The binder, a nanobody, covers a surface where a beta strand, a neighboring helix and a short loop meet on an N-alpha-acetyltransferase from unclassified Candidatus Methanoperedenaceae. Every structure here is a computer model, and every effect on binding is predicted from such models rather than measured.

Target sequence: MEIEKEAFSEHNPYLYMQFYESNADTFLVASYRGNILGFVVGLQLSDLGKIFSISVRKGYRGMGIGGMLLESLIRIFHEMGLSGVCLEVRESNYRARRFYERHGFIQIGLRQNYYNDGENALLMGRIL

Starting binder sequence: QVQLQESGGGLVQAGDSLRLSCTTSGSTIRAALMGWFRQAPGEEREFGASIYGATNTNYADSVKGRFTISRDNAKNTVYLQMNSLKAEDTAVYYCAAIFRPVSNRNEFELYWGQGTQVTVSS

In silico complex, binder last:
């Protein structure tokens, strides 16, 4: 999962609808007059929360929307009684790795050849 | 019902300092993402600075090191301290807030103030 990847750029409303219907409590959105500025999608995997996707619209990146969404979702996971939060990020995605580190995530593993192009995923986690 | 009111704009000379304030009514800023944007004549609105919580601040490269955002939750007010002002800082400065209008919803909404003019003469 990449931080600030293009929100809505892929125009896949079926995927968003599917996640919303299955995970409405852990799907957070920031908007302005019906226009979505950013979102975060969380999943519950047993006793862990997982950050599946977080995205902020071009033009609104760098102003802290992503951080607000992430911390709000983490708070929801804590209120659900989950023990931790995890995510995967491309090993080469230095910006996303620093973003998650600033929000209390640490490296907890590596998944070799995780992405379609063969790149490794860094597994990051935060105890709740 | 949520209203943001900016104050503190005006005419200053290059090198001067100026402090903008944005007072919020109709909601608390405690759990909000608060920020400042600016718009020069004929240009698009651009991000300046933002603050979420106590320590989560962000600055545009053009103002980093010169501008400082801060908040006073008791006064429901966010501040922008602008030091070493330059002519290119001339703009209308807008306060922005993102918070949840209904606490049991997973939606956050963006609200704007009316803007305050800052003019830096050289």
């Amino acid at each position: 999962m990449e931080i600030e990847k293009e929100a809505f750029s892929e125009h896949n409303p079926y995927l968003y609808m599917q996640f919303y219907e299955s995970n409405a409590d852990t799907f957070l959105v920031a908007s302005y007059r019906g226009n979505i500025l950013g979102f975060v999608v969380g999943l519950q995997l047993s006793d862990l929360g997982k950050i599946f996707s977080i995205s902020v619209r071009k033009g609104y990146r760098g102003m802290g929307i992503g951080g607000m969404l992430l911390e709000s979702l983490i708070r929801i996971f804590h209120e659900m009684g989950l023990s931790g939060v995890c995510l995967e990020v491309r090993e080469s995605n230095y910006r996303a790795r620093r973003f998650y580190e600033r929000h209390g995530f640490i490296q907890i593993g590596l998944r070799q050849n995780y992405y379609n192009d063969g790149e490794n995923a860094l597994l990051m986690g935060r105890i709740l | 019902q949520v209203q943001l009111q900016e104050s503190g704009g005006g005419l200053v000379q290059a090198g001067d300092s100026l402090r903008l304030s944005c007072t919020t009514s109709g909601s608390t800023i405690r759990a909000a993402l608060m920020g400042w944007f600016r718009q020069a004549p004929g240009e698009e609105r651009e991000f300046g600075a933002s603050i979420y919580g106590a320590t989560n601040t962000n600055y545009a490269d053009s103002v980093k090191g010169r501008f400082t955002i801060s908040r006073d939750n008791a006064k429901n007010t966010v501040y922008l301290q602008m030091n070493s002002l330059k002519a290119e800082d001339t703009a209308v400065y807008y306060c922005a807030a993102i918070f949840r209008p209904v606490s049991n919803r997973n939606e956050f909404e963006l609200y704007w103030g009316q803007g305050t003019q800052v003019t830096v003469s050289s």

Residues are numbered sequentially along each chain, not by an antibody scheme. Each variant is made from and compared with the parent sequence, meaning the best design up to that point.

## Variant 1: L33V

Problem: Binder L33, in CDR1, rests against target G64 and I65, where the loop enters the helix. Is L33V worth making?

Solution: Probably not; binding is predicted to fall sharply. The variant cannot be placed reliably on the target, so its contacts are unknown. Valine may be too short to reach this surface.

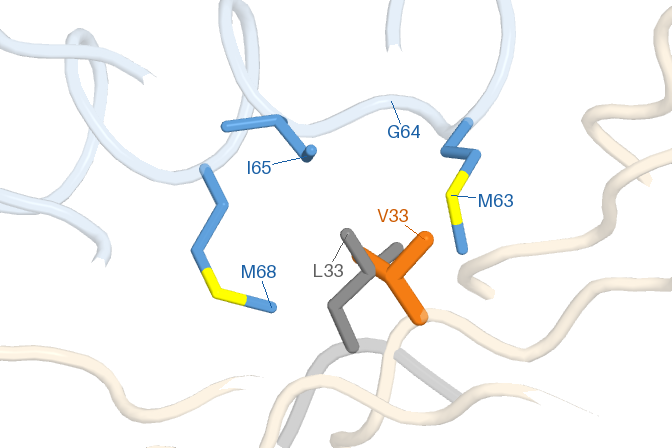
L33V is shown near target M63, G64, I65 and M68, with the old side chain gray, the new one orange and target residues blue. The close-ups each come from a single predicted structure, whose polar contacts are dashed; the text goes by what most predictions agree on, which may be fewer bonds.

## Variant 2: F108S

Problem: Binder F108, in CDR3, lies between target L28 and A30 on the strand and M68, L69 and S72 on the helix. Its backbone hydrogen-bonds with that of target V29 and S31. Does F108S gain or lose affinity?

Solution: It loses a great deal of predicted affinity, and no dependable bound arrangement emerges. A small polar serine would presumably leave this largely hydrophobic pocket empty.

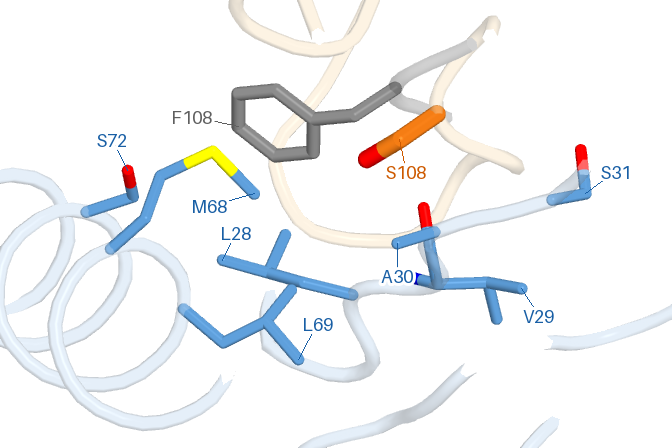
F108S is overlaid on the parent's pose, with target L28, A30, M68, L69 and S72.

## Variant 3: F108P

Problem: Binder F108 both occupies that pocket and pairs with the target strand. If we introduce F108P, should we expect improvement?

Solution: No, expect a steep decline. The model again settles on no trustworthy placement. Proline lacks the ring's reach and has no backbone NH to donate, so it probably compromises both roles.

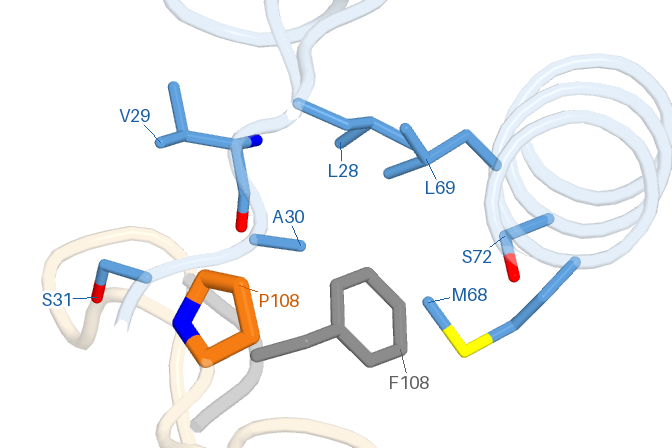
F108P is overlaid on the parent's pose, with target V29, S31, M68 and L69.

## Variant 4: Y52M

Problem: Binder Y52, in CDR2, leans on M68 of the target helix. Which binds more tightly, Y52M or the parent sequence?

Solution: Neither; they look equivalent in prediction, and the parent stays. Methionine keeps the contact with target M68 and adds G67. Binder A32, L33 and S50 gain contacts, while binder F108 loses target L28. A flexible nonpolar chain seems to cover this spot about as well as a ring.

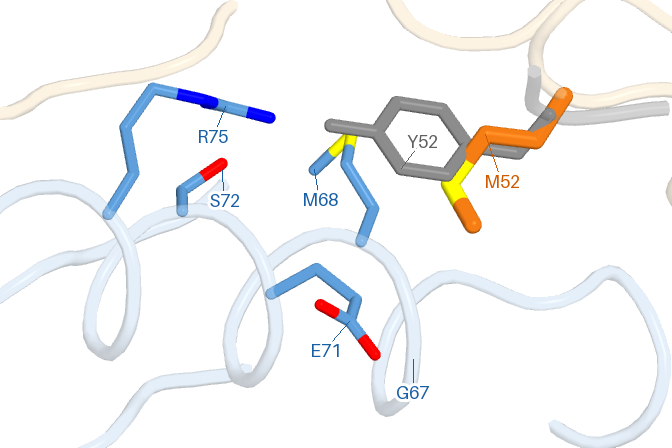
Y52M is shown beside target G67, M68, E71, S72 and R75.

## Variant 5: E107I

Problem: Binder E107, in CDR3, only grazes target V29 and S31. Does E107I reduce affinity?

Solution: No, it is predicted to raise it, and this variant becomes the parent sequence. Isoleucine brushes the same residues just as lightly, so contacts do not explain the gain. Beta-branched residues favor extended backbones, which may steady the CDR3 segment that pairs with the target strand.

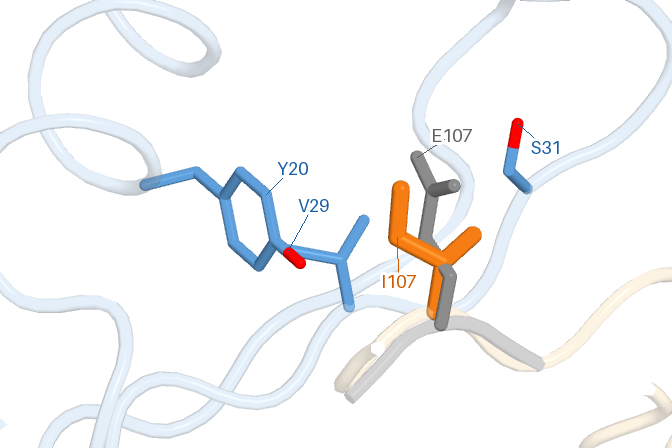
E107I is shown near target Y20, V29 and S31.

## Variant 6: L110E

Problem: Binder L110, in CDR3, nestles against target Y32 and L37 and makes a backbone hydrogen bond with S31. Is L110E likely to hurt the interaction?

Solution: Yes, it is predicted to hurt badly. Glutamate keeps the backbone bond and the contact with target Y32 but loses L37. A new hydrogen bond from binder Y52 to target R75 does not make up the loss. The likely cost is placing a charge against a nonpolar patch.

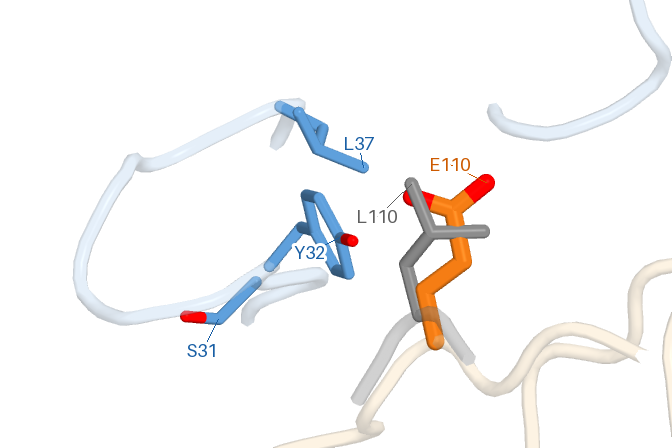
L110E is shown with target S31, Y32 and L37.

## Variant 7: N58Q

Problem: Binder N58, in CDR2, sits against M63 in the target loop. Is N58Q worthwhile?

Solution: Not for binding; no real change is expected, and the parent is kept. Glutamine also meets target M63, suggesting room for a slightly longer amide but no benefit from it.

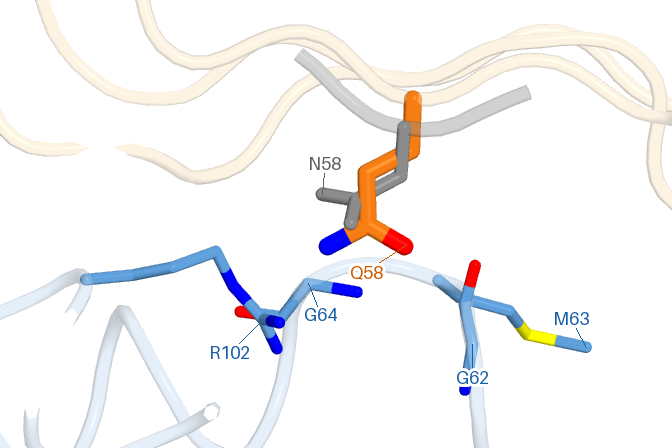
N58Q is shown near target G62, M63, G64 and R102.

## Variant 8: R100S

Problem: Binder R100, in CDR3, has no lasting contact with the target. Does R100S gain or lose affinity?

Solution: Neither; predicted affinity is conserved, and arginine stays. Serine finds no consistent partner either, so this side chain appears to contribute little.

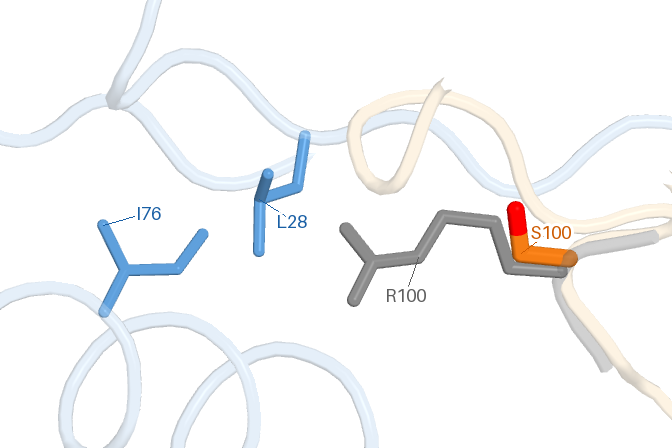
R100S is shown with target L28 and I76.

## Variant 9: L110F

Problem: Binder L110 covers target Y32 and L37 while its backbone bonds to S31. Should we expect L110F to improve the binder?

Solution: No, expect no meaningful change; leucine is retained. Phenylalanine preserves those interactions and also reaches target Y60, M63 and I65. Binder L33, F47 and S50 gain contacts with the target loop, but binder N58 loses target M63 and binder I98 loses target I65. The ring seems to fit, perhaps redistributing contact more than strengthening it.

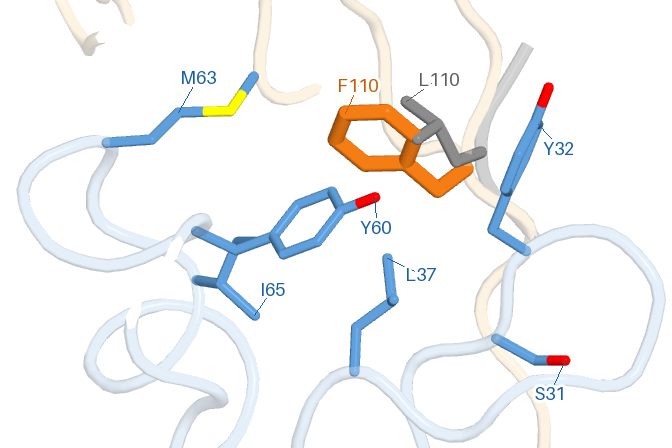
L110F is shown among target Y32, L37, Y60, M63 and I65.

## Variant 10: L110D

Problem: The side chain of binder L110 lies on the nonpolar patch of target Y32 and L37. Which binds more tightly, L110D or the parent sequence?

Solution: The parent does, by a wide predicted margin. The variant has no well-defined position on the target. Since glutamate also fares poorly while phenylalanine is tolerated, this site appears to need a hydrophobic side chain.

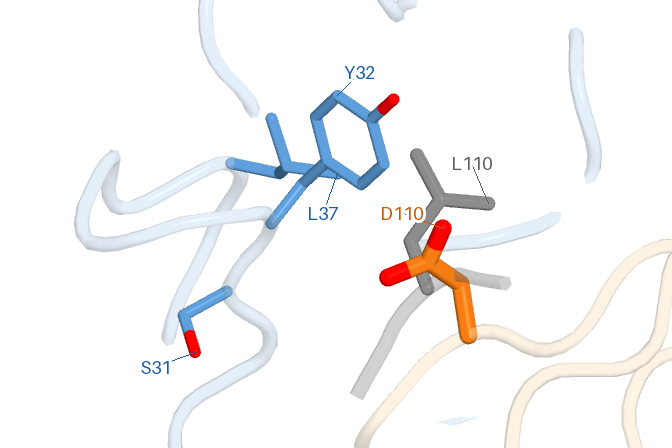
L110D is shown with target S31, Y32 and L37.

## Variant 11: F108S with I107

Problem: In the parent carrying I107, binder F108 touches target L28, M68, L69 and S72 and pairs with V29 and S31. Does F108S reduce affinity in this background?

Solution: Yes, the predicted reduction is again large. Serine keeps the backbone hydrogen bonds but none of the pocket contacts. Binder I98, R100 and P101 newly touch target A30, R75 and L28, respectively, without rescuing it. Strand pairing evidently cannot stand in for a filled pocket.

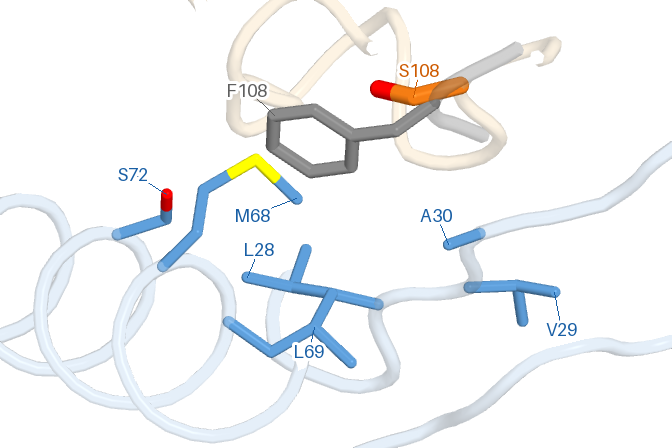
F108S is shown with target L28, V29, A30, M68, L69 and S72.

## Variant 12: T57V

Problem: Binder T57, in CDR2, makes no persistent target contact. Is T57V likely to harm the interaction?

Solution: No, predicted binding stays about the same, so the parent stands. The similarly shaped valine also remains clear of the target. Neighboring binder N56 gains a hydrogen bond to the backbone of target G64, with no evident benefit.

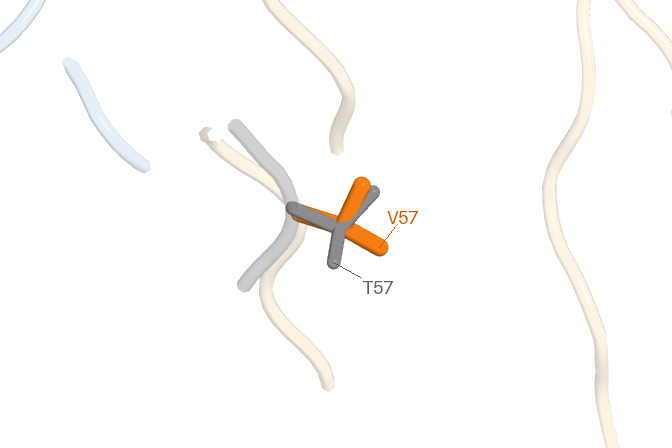
T57V is shown with no target residue close enough to draw.

## Variant 13: E109D

Problem: Binder E109, in CDR3, lies against S31 on the target strand. Is E109D worth making?

Solution: Probably not; binding is predicted to fall. Aspartate only skims target S31, although binder L33, F47 and S50 gain contacts with the target loop. The charge is unchanged, so shorter reach or aspartate's poorer fit to a strand may be responsible.

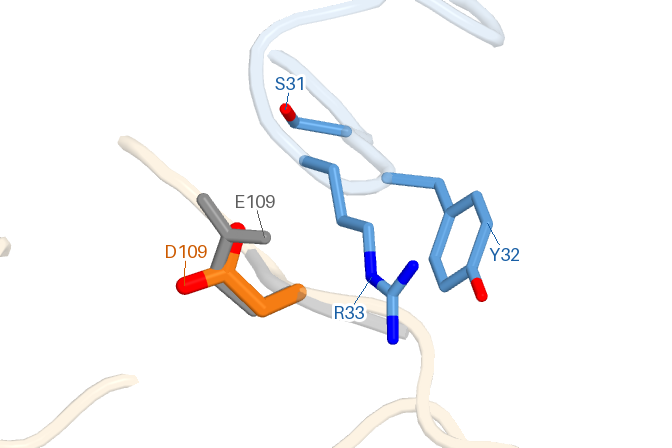
E109D is shown beside target S31, Y32 and R33.

## Variant 14: N56K

Problem: Binder N56, in CDR2, has only a glancing contact with target H103. Does N56K gain or lose affinity?

Solution: Neither; affinity is predicted to hold, and the substitution is not kept. Lysine settles against target E71 and H103, while binder N58 loses target M63. These changes may offset each other, and lying near a glutamate does not guarantee a useful salt bridge.

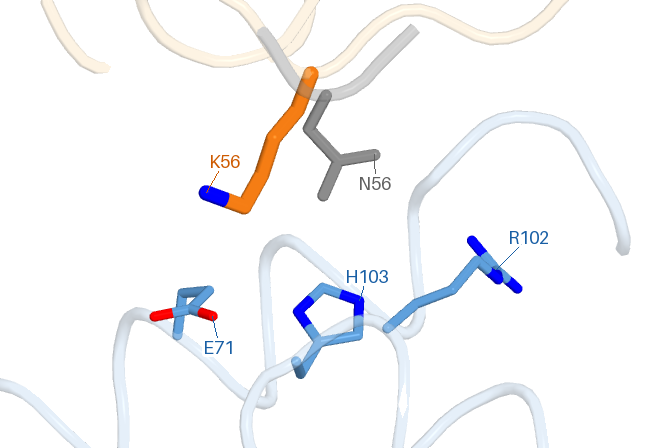
N56K is shown near target E71, R102 and H103.

## Variant 15: F108L

Problem: Binder F108 spans target L28, M68, L69 and S72, with backbone bonds to V29 and S31. If we introduce F108L, should we expect improvement?

Solution: No, expect a large decline. Leucine loses target M68 while keeping the other interactions, and the binder shifts. Binder L33 moves from target G64 and I65 to E71 and S72, and binder F37 from target M63 to G64. Hydrophobicity alone seems insufficient; the ring's size and flat shape probably hold the binder in place.

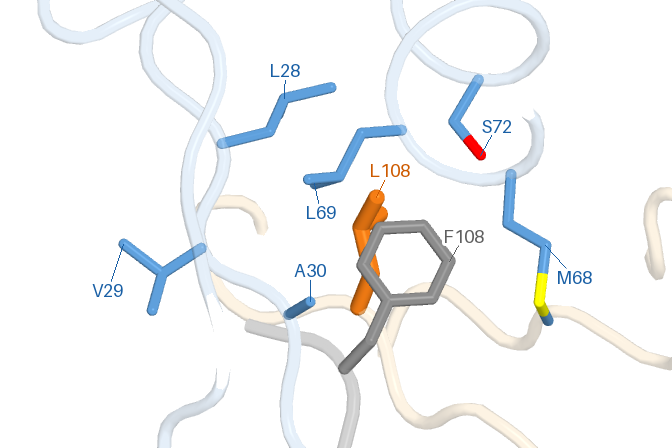
F108L is shown with target L28, A30, M68, L69 and S72.

## Variant 16: I107N

Problem: Binder I107 lightly brushes target V29 and S31. Which binds more tightly, I107N or the parent sequence?

Solution: The parent does, according to the prediction. Asparagine retains only a faint contact with target V29, though binder E109 gains a hydrogen bond to target S31. Isoleucine outperforms both glutamate and asparagine, consistent with a preference for a nonpolar, strand-favoring residue.

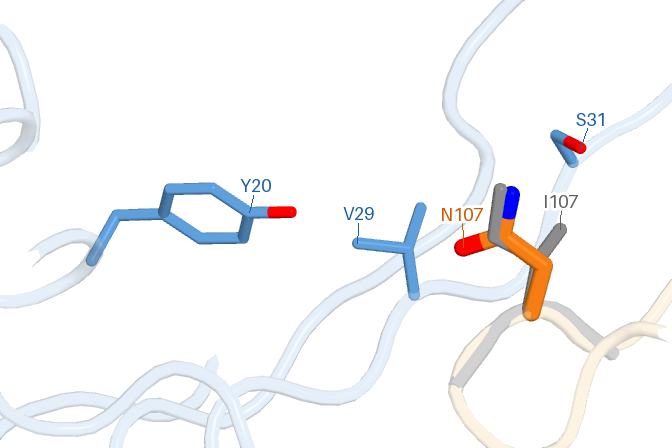
I107N is shown near target Y20, V29 and S31.

## Variant 17: I29L

Problem: Binder I29, in CDR1, has no sustained contact with the target. Does I29L reduce affinity?

Solution: No, it raises predicted affinity, and the substitution is carried forward. Leucine also stays off the target. However, binder A32 now meets target M68 and binder Y52 meets target G64 and G67, while binder L33 loses target I65. The effect is presumably indirect, perhaps through reseating CDR1 and CDR2 against the helix.

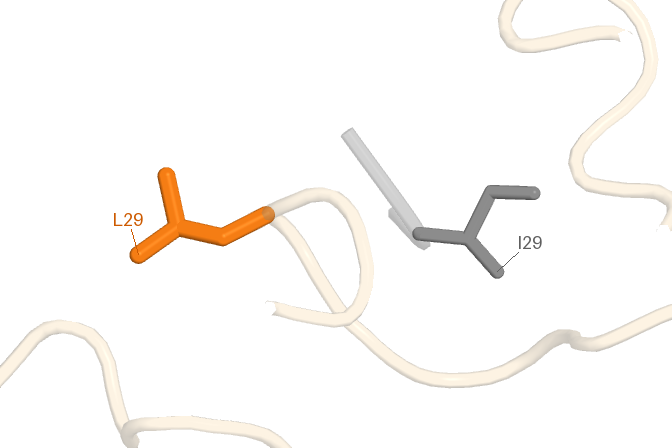
I29L is shown with the previous binder overlaid on the new pose and no target residue close enough to draw.

## The resulting design

The best design overall combines E107I and I29L. It is predicted to bind far better than the starting binder, with a confidently modelled interface.

Final binder sequence: QVQLQESGGGLVQAGDSLRLSCTTSGSTLRAALMGWFRQAPGEEREFGASIYGATNTNYADSVKGRFTISRDNAKNTVYLQMNSLKAEDTAVYYCAAIFRPVSNRNIFELYWGQGTQVTVSS

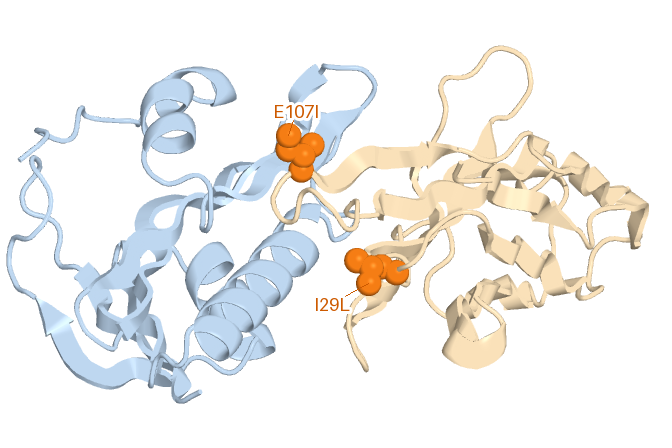
The whole final complex shows the target in pale blue, the binder in pale orange and the I29L and E107I side chains as orange spheres.

## What this target wants

The predictions favor a CDR3 that pairs its backbone with target V29 and S31 through binder N106, F108 and L110. Position 108 favors phenylalanine between the target's strand and helix. Position 110 needs a sizeable hydrophobic side chain against target Y32 and L37, with leucine and phenylalanine both serving. Isoleucine is preferred at 107, and glutamate over aspartate at 109; in the final model, binder E109 hydrogen-bonds to target S31 and the backbone of R33.

On the target's loop and helix, the predictions favor leucine at binder 33, which ends up against target G64 and M68, and leucine at binder 29, apparently as indirect support. Binder F37 and F47 cover target M63, binder I98 touches target I65 and M68, and binder R105 forms a salt bridge with target E79, though these positions remain untested. Binder positions 52, 56, 57, 58 and 100 each tolerate the substitution tried, without predicted gain.

The models argue against serine, proline or leucine at binder 108, acidic residues at 110, valine at 33, asparagine at 107 and aspartate at 109. Extra contacts alone are a poor guide, since both predicted gains come from side chains that touch the target little or not at all.